# Substitutions in a nanobody against archaeal ribosomal protein uL18

The target is the archaeal large ribosomal subunit protein uL18: MSSGKKYTVMYRRKMERKTNYRKRVKYLSSRIPRVVIRNHTNNIILQLILFNNDHDQVIITTHSSQLKKFGWPYHRGNIPSAYLSGYLFGKKIINKKINKVVIDLGIFSPNKKSRPYAAIKGLIDAGVETNQSNEKIFPDKSKIHGDHIRDYFTKINAINKIQFSTYQQKNLDMNKIGVVVDQIKSIIDKEK

The starting binder is a nanobody (VHH): QVQLQESGGGLVQAGDSLRLSCAASGRTFSIDFMGWFRQAPGKEREFVAGINLGSGSTHYADFVKGRFTISRDNVKNTVYLQMNSLKPEDTAVYYCAADDDENILNRPDLVEYWGQGTQVTVSS

Predicted complex (target, then binder):
């Protein structure tokens, strides 16, 4: 233990109980939070994690199910929903006055143009600075707007209309996915 | 954008009950979580109870020990804190809080909206 470290360790623990807010502010300002992505079949989850006092602390979570509140009526495990989840997540980060994060995929290596990269693109589009800058790995605007989903639905609906009875019951317009993506982004912008 | 108004504080005796109210107005669409923090003189603001407005899930600090109950009225955009079996150590200013993320339960420095607070004083 260096000269004064015995004092420092004991004094720091005692100070932390009585002036804990000062030490927490210092750790927040000196460390860059990291983004972890949990990719599931039917949804995507983004978490902002800050290392604090020898353990990870989740400080923001966005689950794709939260898109329902903003009026997203489509499936929440597709490219457009991943993008919107990333966008919502990014606006939450900016609103907390955090502007820079590190994308932490660990050993996870998603395919190019996949849902995790759609979410990262949404995060970046919301104004968050990241360590990810390669535009070639992100889905293009057509995929973000769900054109591939619209086209597939059009083909299947022309062949087998029974398969899509749930969408008909909910009166979902599959030709409007891209418009709805832009509408949801506008709603998110207004809330922040 | 969102305004929070607390009411229901006051001076009571140990063992008494109080009910705090917090009415949210403005762009309440932007909040997913409401709750209560408290701050005694010279101490840090600490979490008391919270409720997720979408799921209805409730969260309580350990010191509550079943004495406090948080509830909501979605029509009035109001949350309530029923405080039973009050103790002198419950004396504090109670603040209503609102945010778009419930993970801020132990991060009052990240809470987006605060009320002005209501004093609760419990005499022995």
């Amino acid at each position: 233990m260096s000269s004064g470290k015995k004092y420092t360790v004991m004094y720091r623990r005692k100070m932390e109980r009585k002036t804990n807010y000062r030490k927490r502010v210092k750790y927040l300002s000196s460390r860059i939070p990291r983004v972890v992505i949990r990719n599931h079949t039917n949804n995507i989850i983004l978490q902002l994690i800050l290392f604090n006092n020898d353990h990870d602390q989740v400080i923001i979570t966005t689950h794709s199910s939260q898109l329902k509140k903003f009026g997203w009526p489509y499936h929440r495990g597709n490219i457009p929903s991943a993008y919107l989840s990333g966008y919502l997540f990014g606006k939450k980060i900016i609103n907390k006055k955090i502007n820079k994060v590190v994308i932490d995929l660990g050993i996870f290596s998603p395919n190019k143009k996949s849902r995790p990269y759609a979410a990262i693109k949404g995060l970046i589009d919301a104004g968050v600075e990241t360590n990810q800058s390669n535009e070639k790995i992100f889905p293009d605007k057509s995929k973000i707007h769900g054109d591939h989903i619209r086209d597939y639905f059009t083909k299947i609906n022309a062949i087998n209309k029974i398969q899509f009875s749930t969408y008909q019951q909910k009166n979902l317009d599959m030709n409007k996915i891209g418009v709805v993506v832009d509408q949801i982004k506008s709603i998110i912008d207004k809330e922040k | 954008q969102v305004q929070l108004q607390e009411s229901g504080g006051g001076l009571v005796q140990a063992g008494d009950s109080l009910r705090l109210s917090c009415a949210a107005s403005g762009r309440t669409f932007s909040i997913d979580f409401m709750g209560w923090f408290r701050q005694a003189p010279g101490k840090e603001r600490e979490f008391v109870a919270g409720i997720n407005l979408g799921s209805g899930s409730t969260h309580y600090a350990d010191f509550v020990k079943g004495r406090f109950t948080i509830s909501r009225d979605n029509v009035k955009n109001t949350v309530y804190l029923q405080m039973n079996s009050l103790k002198p150590e419950d004396t504090a200013v109670y603040y209503c809080a609102a945010d778009d993320d419930e993970n801020i339960l132990n991060r009052p420095d990240l809470v987006e909206y605060w009320g002005q607070g209501t004093q609760v004083t419990v005499s022995s």

The site on the target combines a strand, Gln57 to Thr61, with a lysine-rich surface formed mostly by helices. The binder's CDR1 loop sits by target Lys69, Phe70, Lys190 and Glu191. Its CDR3 loop lies against the strand and offers aspartates to target Lys92, Lys96 and Lys192.

All structures and binding effects here are computed, not measured. Each candidate is compared with the baseline, the best design so far. Numbering is sequential along each chain and follows no antibody scheme, and every substitution is in the binder.

## Leu110Glu

How should Leu110Glu rank against the baseline in binding the target?

Result: Far below it, by prediction. In CDR3, Leu110 rests against target Ile59 and Lys96, and its backbone hydrogen-bonds to that lysine. With glutamate, no reliable binding pose emerges. Although an acid could pair with Lys96, this spot probably needs a nonpolar side chain to cover Ile59.

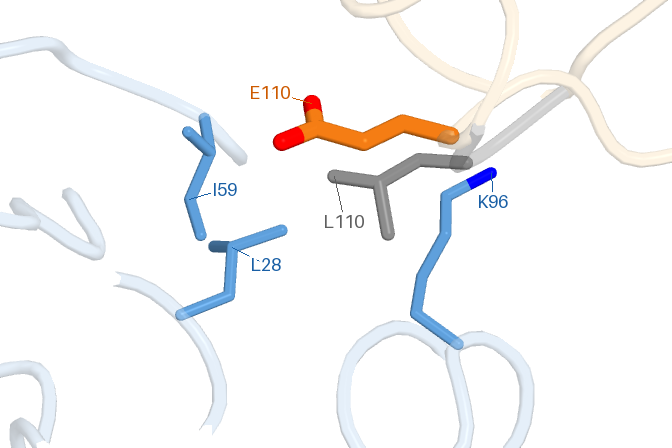
Leu110Glu laid onto the baseline pose near target Leu28, Ile59 and Lys96, with the old side chain gray, the new one orange and target residues blue. Only one of the repeated predictions is pictured each time, with dashes for its possible hydrogen bonds; only those that persist from model to model count as bonds in the text.

## Ser30Arg and Asp100Asn

If you try Ser30Arg with Asp100Asn, what outcome do you anticipate?

Result: A steep decline in predicted binding. Binder Ser30 touches target Glu191, while binder Asp100 lies against target Lys92 and forms salt bridges with Lys96 and Lys192. The candidate cannot be placed with confidence. Both substitutions make the binder more positive, which may suit these lysines poorly.

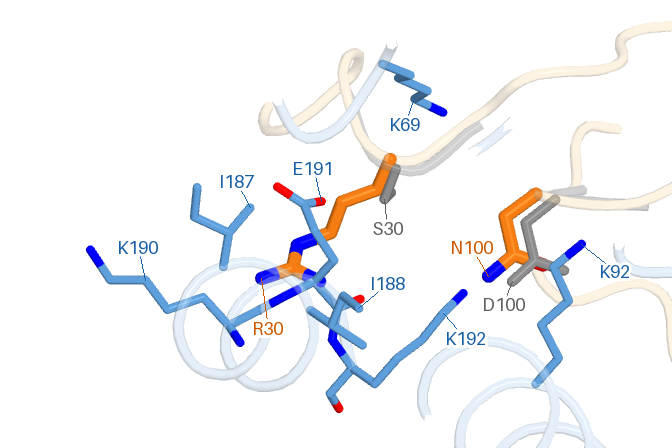
Ser30Arg and Asp100Asn laid onto the baseline pose, near target Lys69, Lys92, Glu191 and Lys192.

## Asn103Asp and Arg107Lys

Does binding drop with Asn103Asp and Arg107Lys?

Result: Yes, it is predicted to drop sharply. Both CDR3 residues face the target strand: Asn103 contacts Val58 and Ile59 and hydrogen-bonds to Thr61, and Arg107 leans on Gln57. The changes look conservative, yet the pose becomes uncertain. Aspartate lacks asparagine's donor group and lysine lacks arginine's flat tip, so either could be responsible.

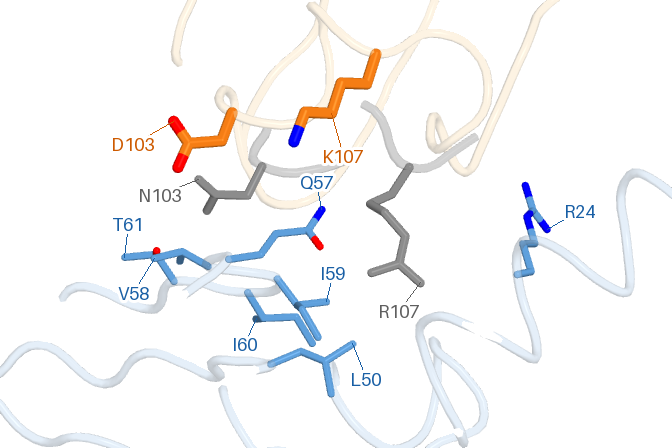
Asn103Asp and Arg107Lys beside the target strand from Gln57 to Thr61.

## Arg27Tyr and Asp32Asn

Is Arg27Tyr with Asp32Asn worth pursuing?

Result: No, it is predicted to bind far worse. In CDR1, Arg27 pairs with target Glu191 and hydrogen-bonds to the backbone of Lys190, while Asp32 pairs with target Lys69. Neutral replacements cannot form these salt bridges, which may explain why no convincing complex appears.

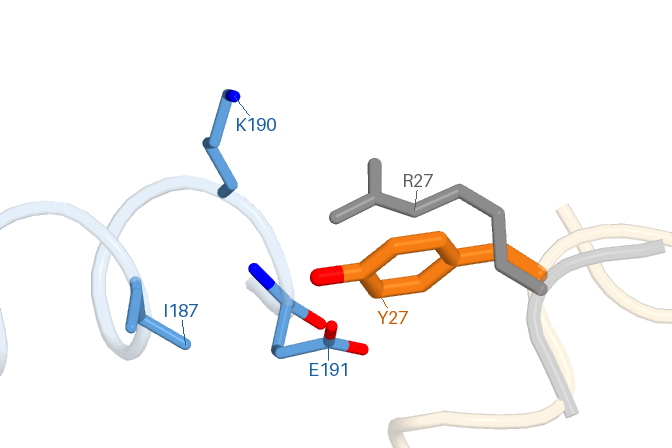
Arg27Tyr laid onto the baseline pose, near target Ile187, Lys190 and Glu191.

## Arg27Gln

Where should Arg27Gln alone rank against the baseline?

Result: Far below it in computed binding, with no dependable pose. Glutamine can still donate a hydrogen bond, but it is shorter than arginine and uncharged. This baseline seems to rely on arginine's reach or charge near target Lys190 and Glu191.

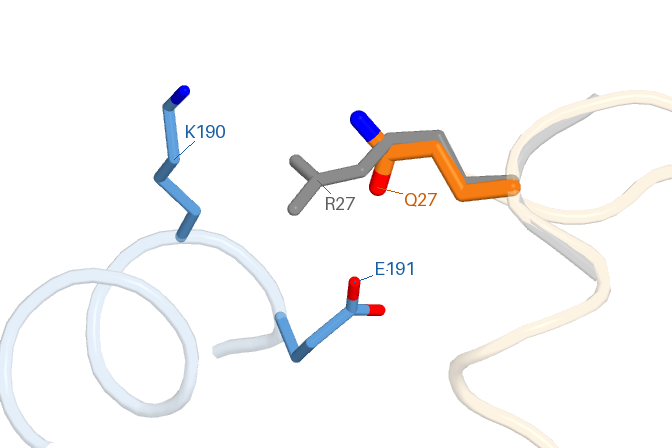
Arg27Gln overlaid on the baseline pose beside target Lys190 and Glu191.

## Arg27Lys and Asp101Glu

What do you expect from Arg27Lys with Asp101Glu?

Result: A large predicted decline. Binder Asp101 touches target Ile60, hydrogen-bonds to the Thr61 backbone and forms a salt bridge with Lys92. Charge is preserved both there and at binder position 27, opposite target Glu191, yet the candidate finds no clear placement. Side-chain geometry apparently matters at one or both positions.

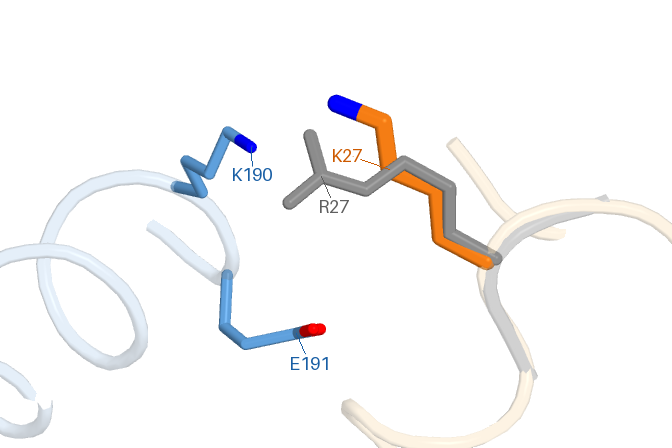
Arg27Lys overlaid on the baseline pose beside target Lys190 and Glu191.

## Glu112Met

Judge Glu112Met: does binding drop?

Result: Yes, modelled binding falls a long way. Glu112, late in CDR3, hydrogen-bonds to target Asn95. Methionine is a poor hydrogen-bond partner, a plausible reason that the candidate has no trustworthy pose.

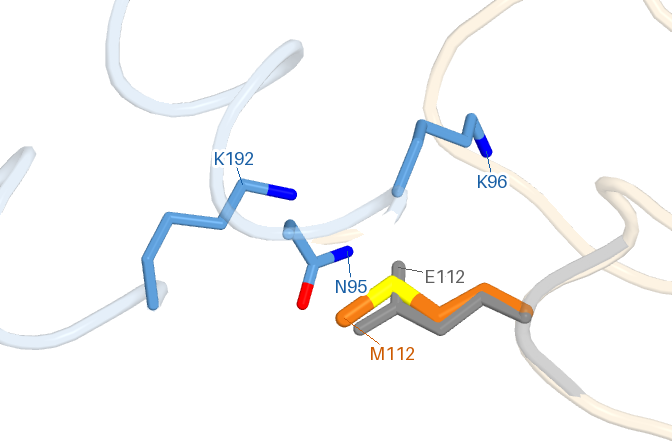
Glu112Met laid onto the baseline pose, near target Asn95, Lys96 and Lys192.

## Asp101Ser, Asn103Tyr, Ile104Asp and Pro108Ser

Is combining Asp101Ser, Asn103Tyr, Ile104Asp and Pro108Ser worthwhile?

Result: No, predicted binding is far worse, and the pose is unresolved. Binder Asp101 and Asn103 both hydrogen-bond to target Thr61, whereas Ile104 only grazes the target and Pro108 makes no lasting contact. Disturbing the strand contacts is a likely cost, though losing proline could also loosen CDR3.

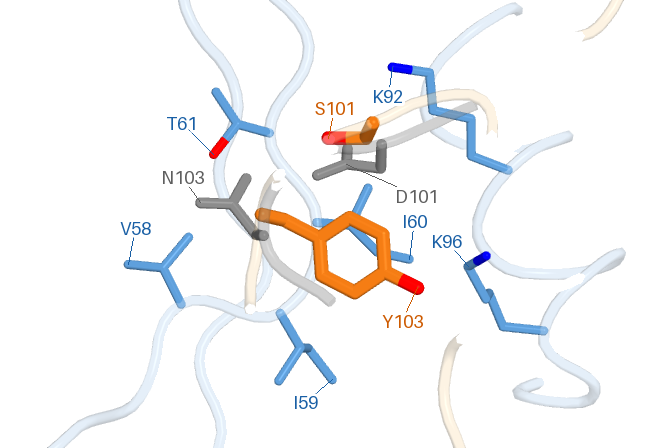
Asp101Ser and Asn103Tyr laid onto the baseline pose, near target Val58 to Thr61, Lys92 and Lys96.

## Phe29Leu, Ser57Glu, Leu105Met and Arg107Asn

How should a candidate with Phe29Leu, Ser57Glu, Leu105Met and Arg107Asn rank?

Result: Above the baseline in predicted binding, so all four substitutions carry forward. Where binder Arg107 simply rests on target Gln57, Asn107 hydrogen-bonds to it and to the Val58 backbone. Binder Leu29 keeps phenylalanine's contacts with target Lys69, Phe70 and Glu191. Binder positions 57 and 105 have no consistent partner before or after.

Elsewhere, the backbone of binder Ser30 gains a hydrogen bond to target Lys69, and binder Arg27 loses its salt bridge. A short amide suits the strand's polar groups and may explain the gain, but no substitution is tested alone.

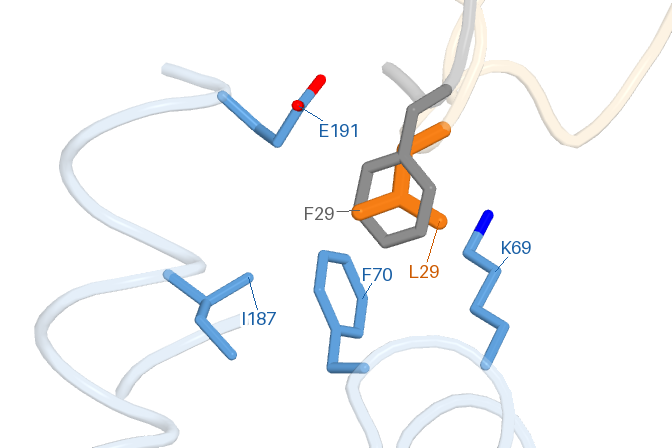
Phe29Leu among target Lys69, Phe70, Ile187 and Glu191.

## Glu112Arg

If you try Glu112Arg, what outcome do you anticipate?

Result: A predicted improvement, and it joins the baseline. In place of glutamate's hydrogen bond to target Asn95, arginine lies against that residue and hydrogen-bonds to the backbone of target Lys192. Binder Asn107 loses its bond to target Val58. Adding positive charge near lysines looks unpromising, but arginine's length and donor groups probably let it reach a backbone carbonyl, a partner neither glutamate nor methionine can use.

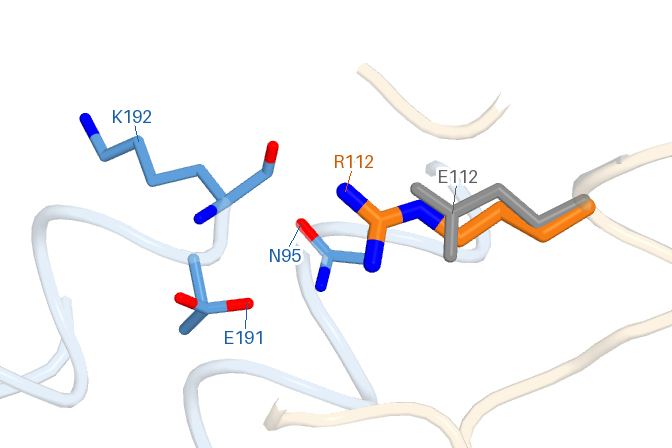
Glu112Arg, with the old binder laid onto the new pose, near target Asn95, Glu191 and Lys192.

## Ser30Ala and Ile31Leu

Does binding drop with Ser30Ala and Ile31Leu?

Result: No, computed binding climbs, and both enter the baseline. Binder Ala30 keeps serine's backbone bond to target Lys69 and its packing against Glu191, though not its backbone bond to Glu191. Binder Ile31 only brushes Lys69, whereas Leu31 hydrogen-bonds to it through the backbone.

Binder Leu29 gives up its own bond to Lys69, and Asn107 regains its bond to target Val58. The pair may help by adjusting how the CDR1 backbone sits.

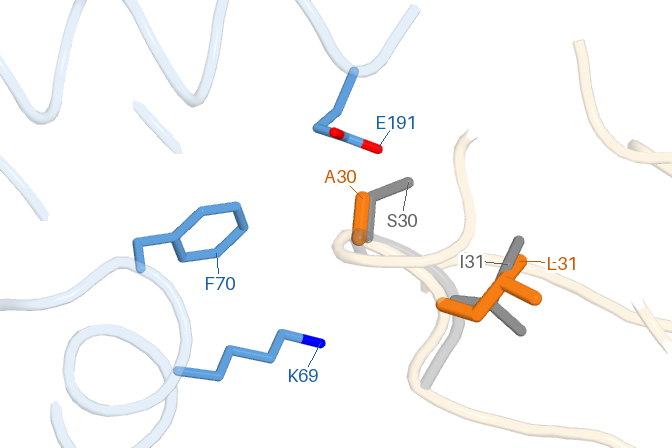
Ser30Ala and Ile31Leu beside target Lys69, Phe70 and Glu191.

## Leu29Ile, Asp32Arg, Asn103Asp and Ile104Thr

Is the candidate with Leu29Ile, Asp32Arg, Asn103Asp and Ile104Thr worth pursuing?

Result: No, it is expected to bind far worse and has no credible pose. Asp32Arg replaces the salt-bridge partner of target Lys69 with a like charge, and Asn103Asp alters the partner of target Thr61. Either is a plausible cause. Binder Leu29 also contacts target Phe70 and Glu191, while Ile104 hardly reaches target Lys96.

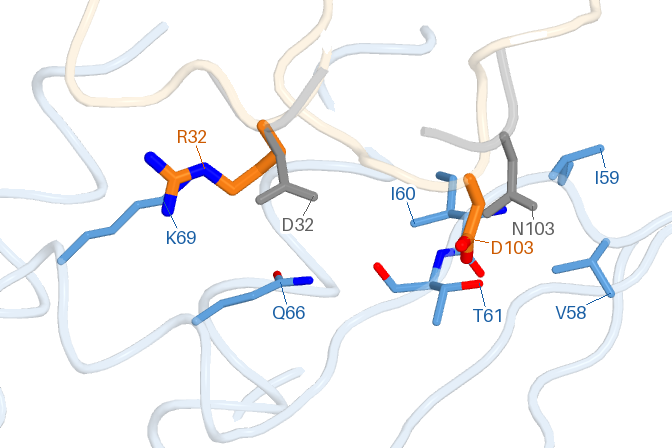
Asp32Arg and Asn103Asp laid onto the baseline pose, near target Val58 to Thr61, Gln66 and Lys69.

## Ala30Val and Leu31Trp

Where should Ala30Val with Leu31Trp rank?

Result: Far below the baseline, by prediction. Binder Val30 adds contact with target Phe70 but loses the backbone bond to Lys69, while Trp31 keeps leucine's. Binder Leu29 loses its backbone bond to target Glu191. Gains elsewhere, a salt bridge from Asp100 to target Lys96 and contact between Asp109 and target Arg24, do not compensate. The added bulk may unseat the CDR1 backbone.

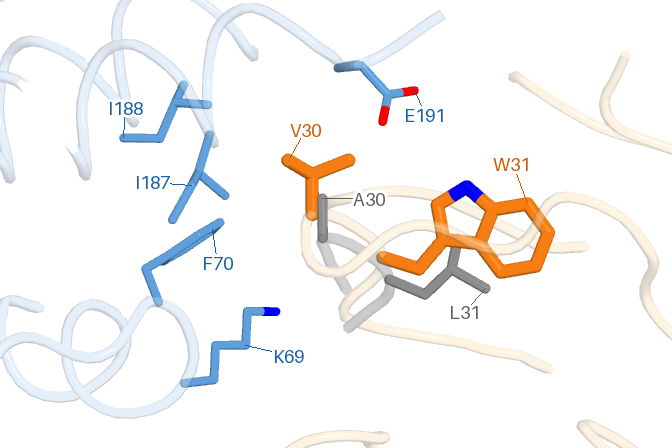
Ala30Val and Leu31Trp near target Lys69, Phe70, Ile187 and Glu191.

## Arg112Tyr

What do you expect from Arg112Tyr?

Result: A large decline in modelled binding. Tyrosine only skims target Asn95 and Lys96, the bond to the Lys192 backbone disappears, and the binder shifts. Together with the methionine result, this suggests that the position prefers a flexible side chain with a strongly polar tip.

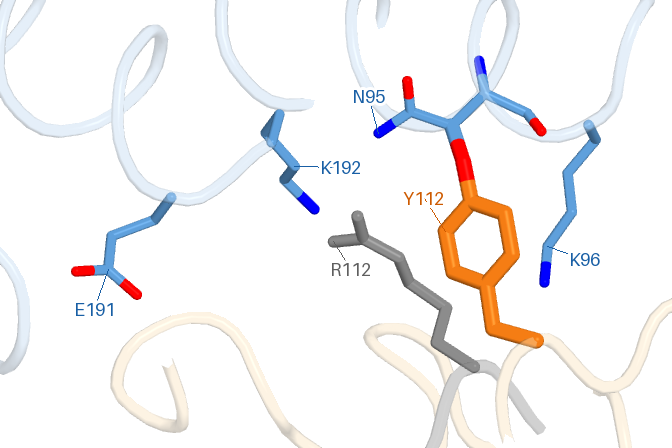
Arg112Tyr near target Asn95, Lys96, Glu191 and Lys192.

## Asp100Asn and Leu110Tyr

Judge Asp100Asn with Leu110Tyr: does binding drop?

Result: Yes, the predicted drop is steep. In this baseline, binder Asp100 lies against target Lys92 and bonds to it through the backbone, and Asn100 keeps only the bond. Binder Tyr110 retains leucine's contacts with target Ile59 and Lys96. However, the binder moves, losing the bonds from Leu29 to target Glu191 and from Asn107 to target Val58. Either the lost charge or the larger ring could be the cause.

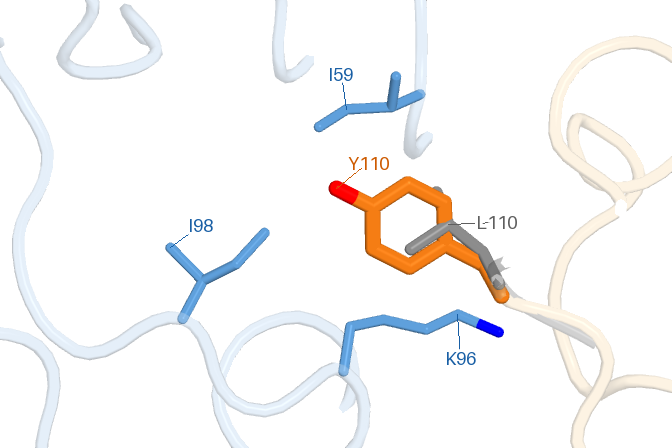
Leu110Tyr beside target Ile59, Lys96 and Ile98.

## Asp32Gly and Tyr113Ser

Is Asp32Gly with Tyr113Ser worth pursuing?

Result: No, computed binding is far worse. Glycine gives up the salt bridge and scarcely meets target Lys69, and binder Leu29 loses its backbone bond to target Glu191. Tyr113Ser removes only a glancing contact with target Lys192. The salt bridge is the likelier loss, though this pair cannot prove it.

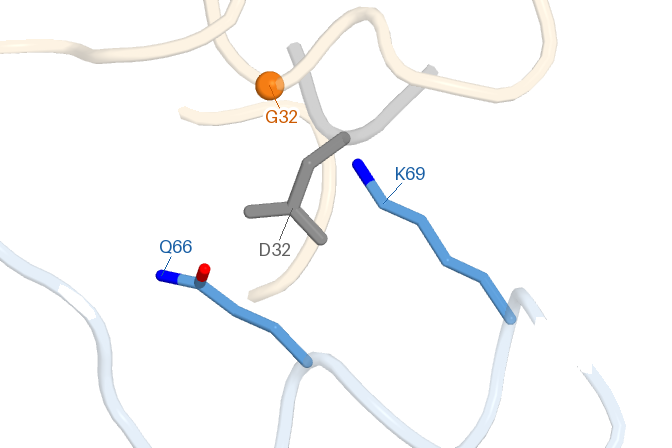
Asp32Gly near target Gln66 and Lys69.

## Leu29Phe and Ala30Ser

How should Leu29Phe with Ala30Ser, both returns to starting residues, rank?

Result: Below the baseline in predicted binding. Binder Phe29 adds packing against target Lys69 and Ile187, and its backbone bond switches from Glu191 to Lys69. Binder Ser30 still touches Glu191 but lacks alanine's backbone bond to Lys69. Backbone placement may matter more here than extra packing.

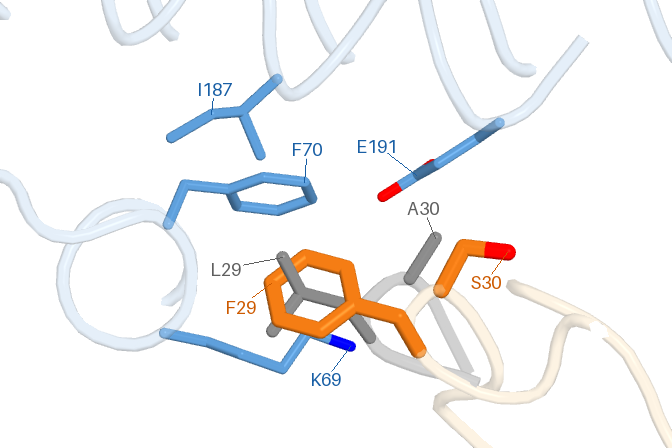
Leu29Phe and Ala30Ser among target Lys69, Phe70, Ile187 and Glu191.

## Which design ranks best?

The best design carries Phe29Leu, Ser30Ala, Ile31Leu, Ser57Glu, Leu105Met, Arg107Asn and Glu112Arg. It is predicted to bind far better than the start, with moderate confidence in the modelled interface.

Its sequence is: QVQLQESGGGLVQAGDSLRLSCAASGRTLALDFMGWFRQAPGKEREFVAGINLGSGETHYADFVKGRFTISRDNVKNTVYLQMNSLKPEDTAVYYCAADDDENIMNNPDLVRYWGQGTQVTVSS

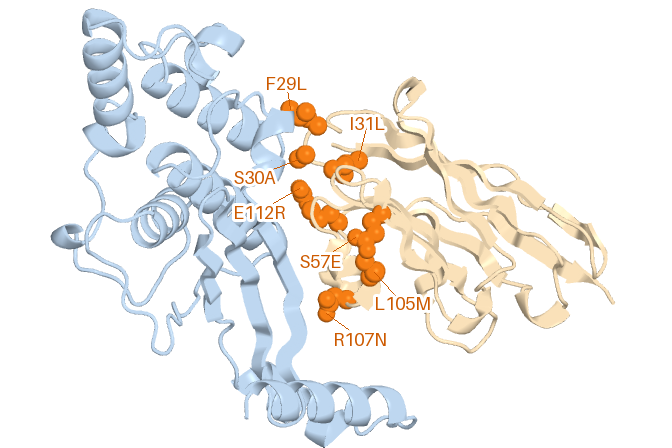
The whole final complex, with the target pale blue, the binder pale orange and side chains that differ from the start as orange spheres.

## What does this target want from a binder?

In CDR1, the predictions favor leucine, alanine and leucine at positions 29 to 31, whose backbone bonds to target Lys69 and Glu191. They also favor keeping Arg27 by the backbone of target Lys190, and Asp32 opposite target Lys69.

In CDR3, the preferred design keeps aspartates at 99 to 101 facing target Lys92 and Lys96, with asparagines at 103 and 107 along the strand. Nonpolar Leu110 covers target Ile59, and Arg112 reaches the backbone of target Lys192.

The clearest things to avoid, each tested alone, are glutamine at binder position 27, glutamate at 110, and methionine or tyrosine at 112. On the weaker evidence of combined substitutions, the predictions also disfavor removing the acids at 32 and 100, altering Asp101 or Asn103, and adding bulk at 29 to 31.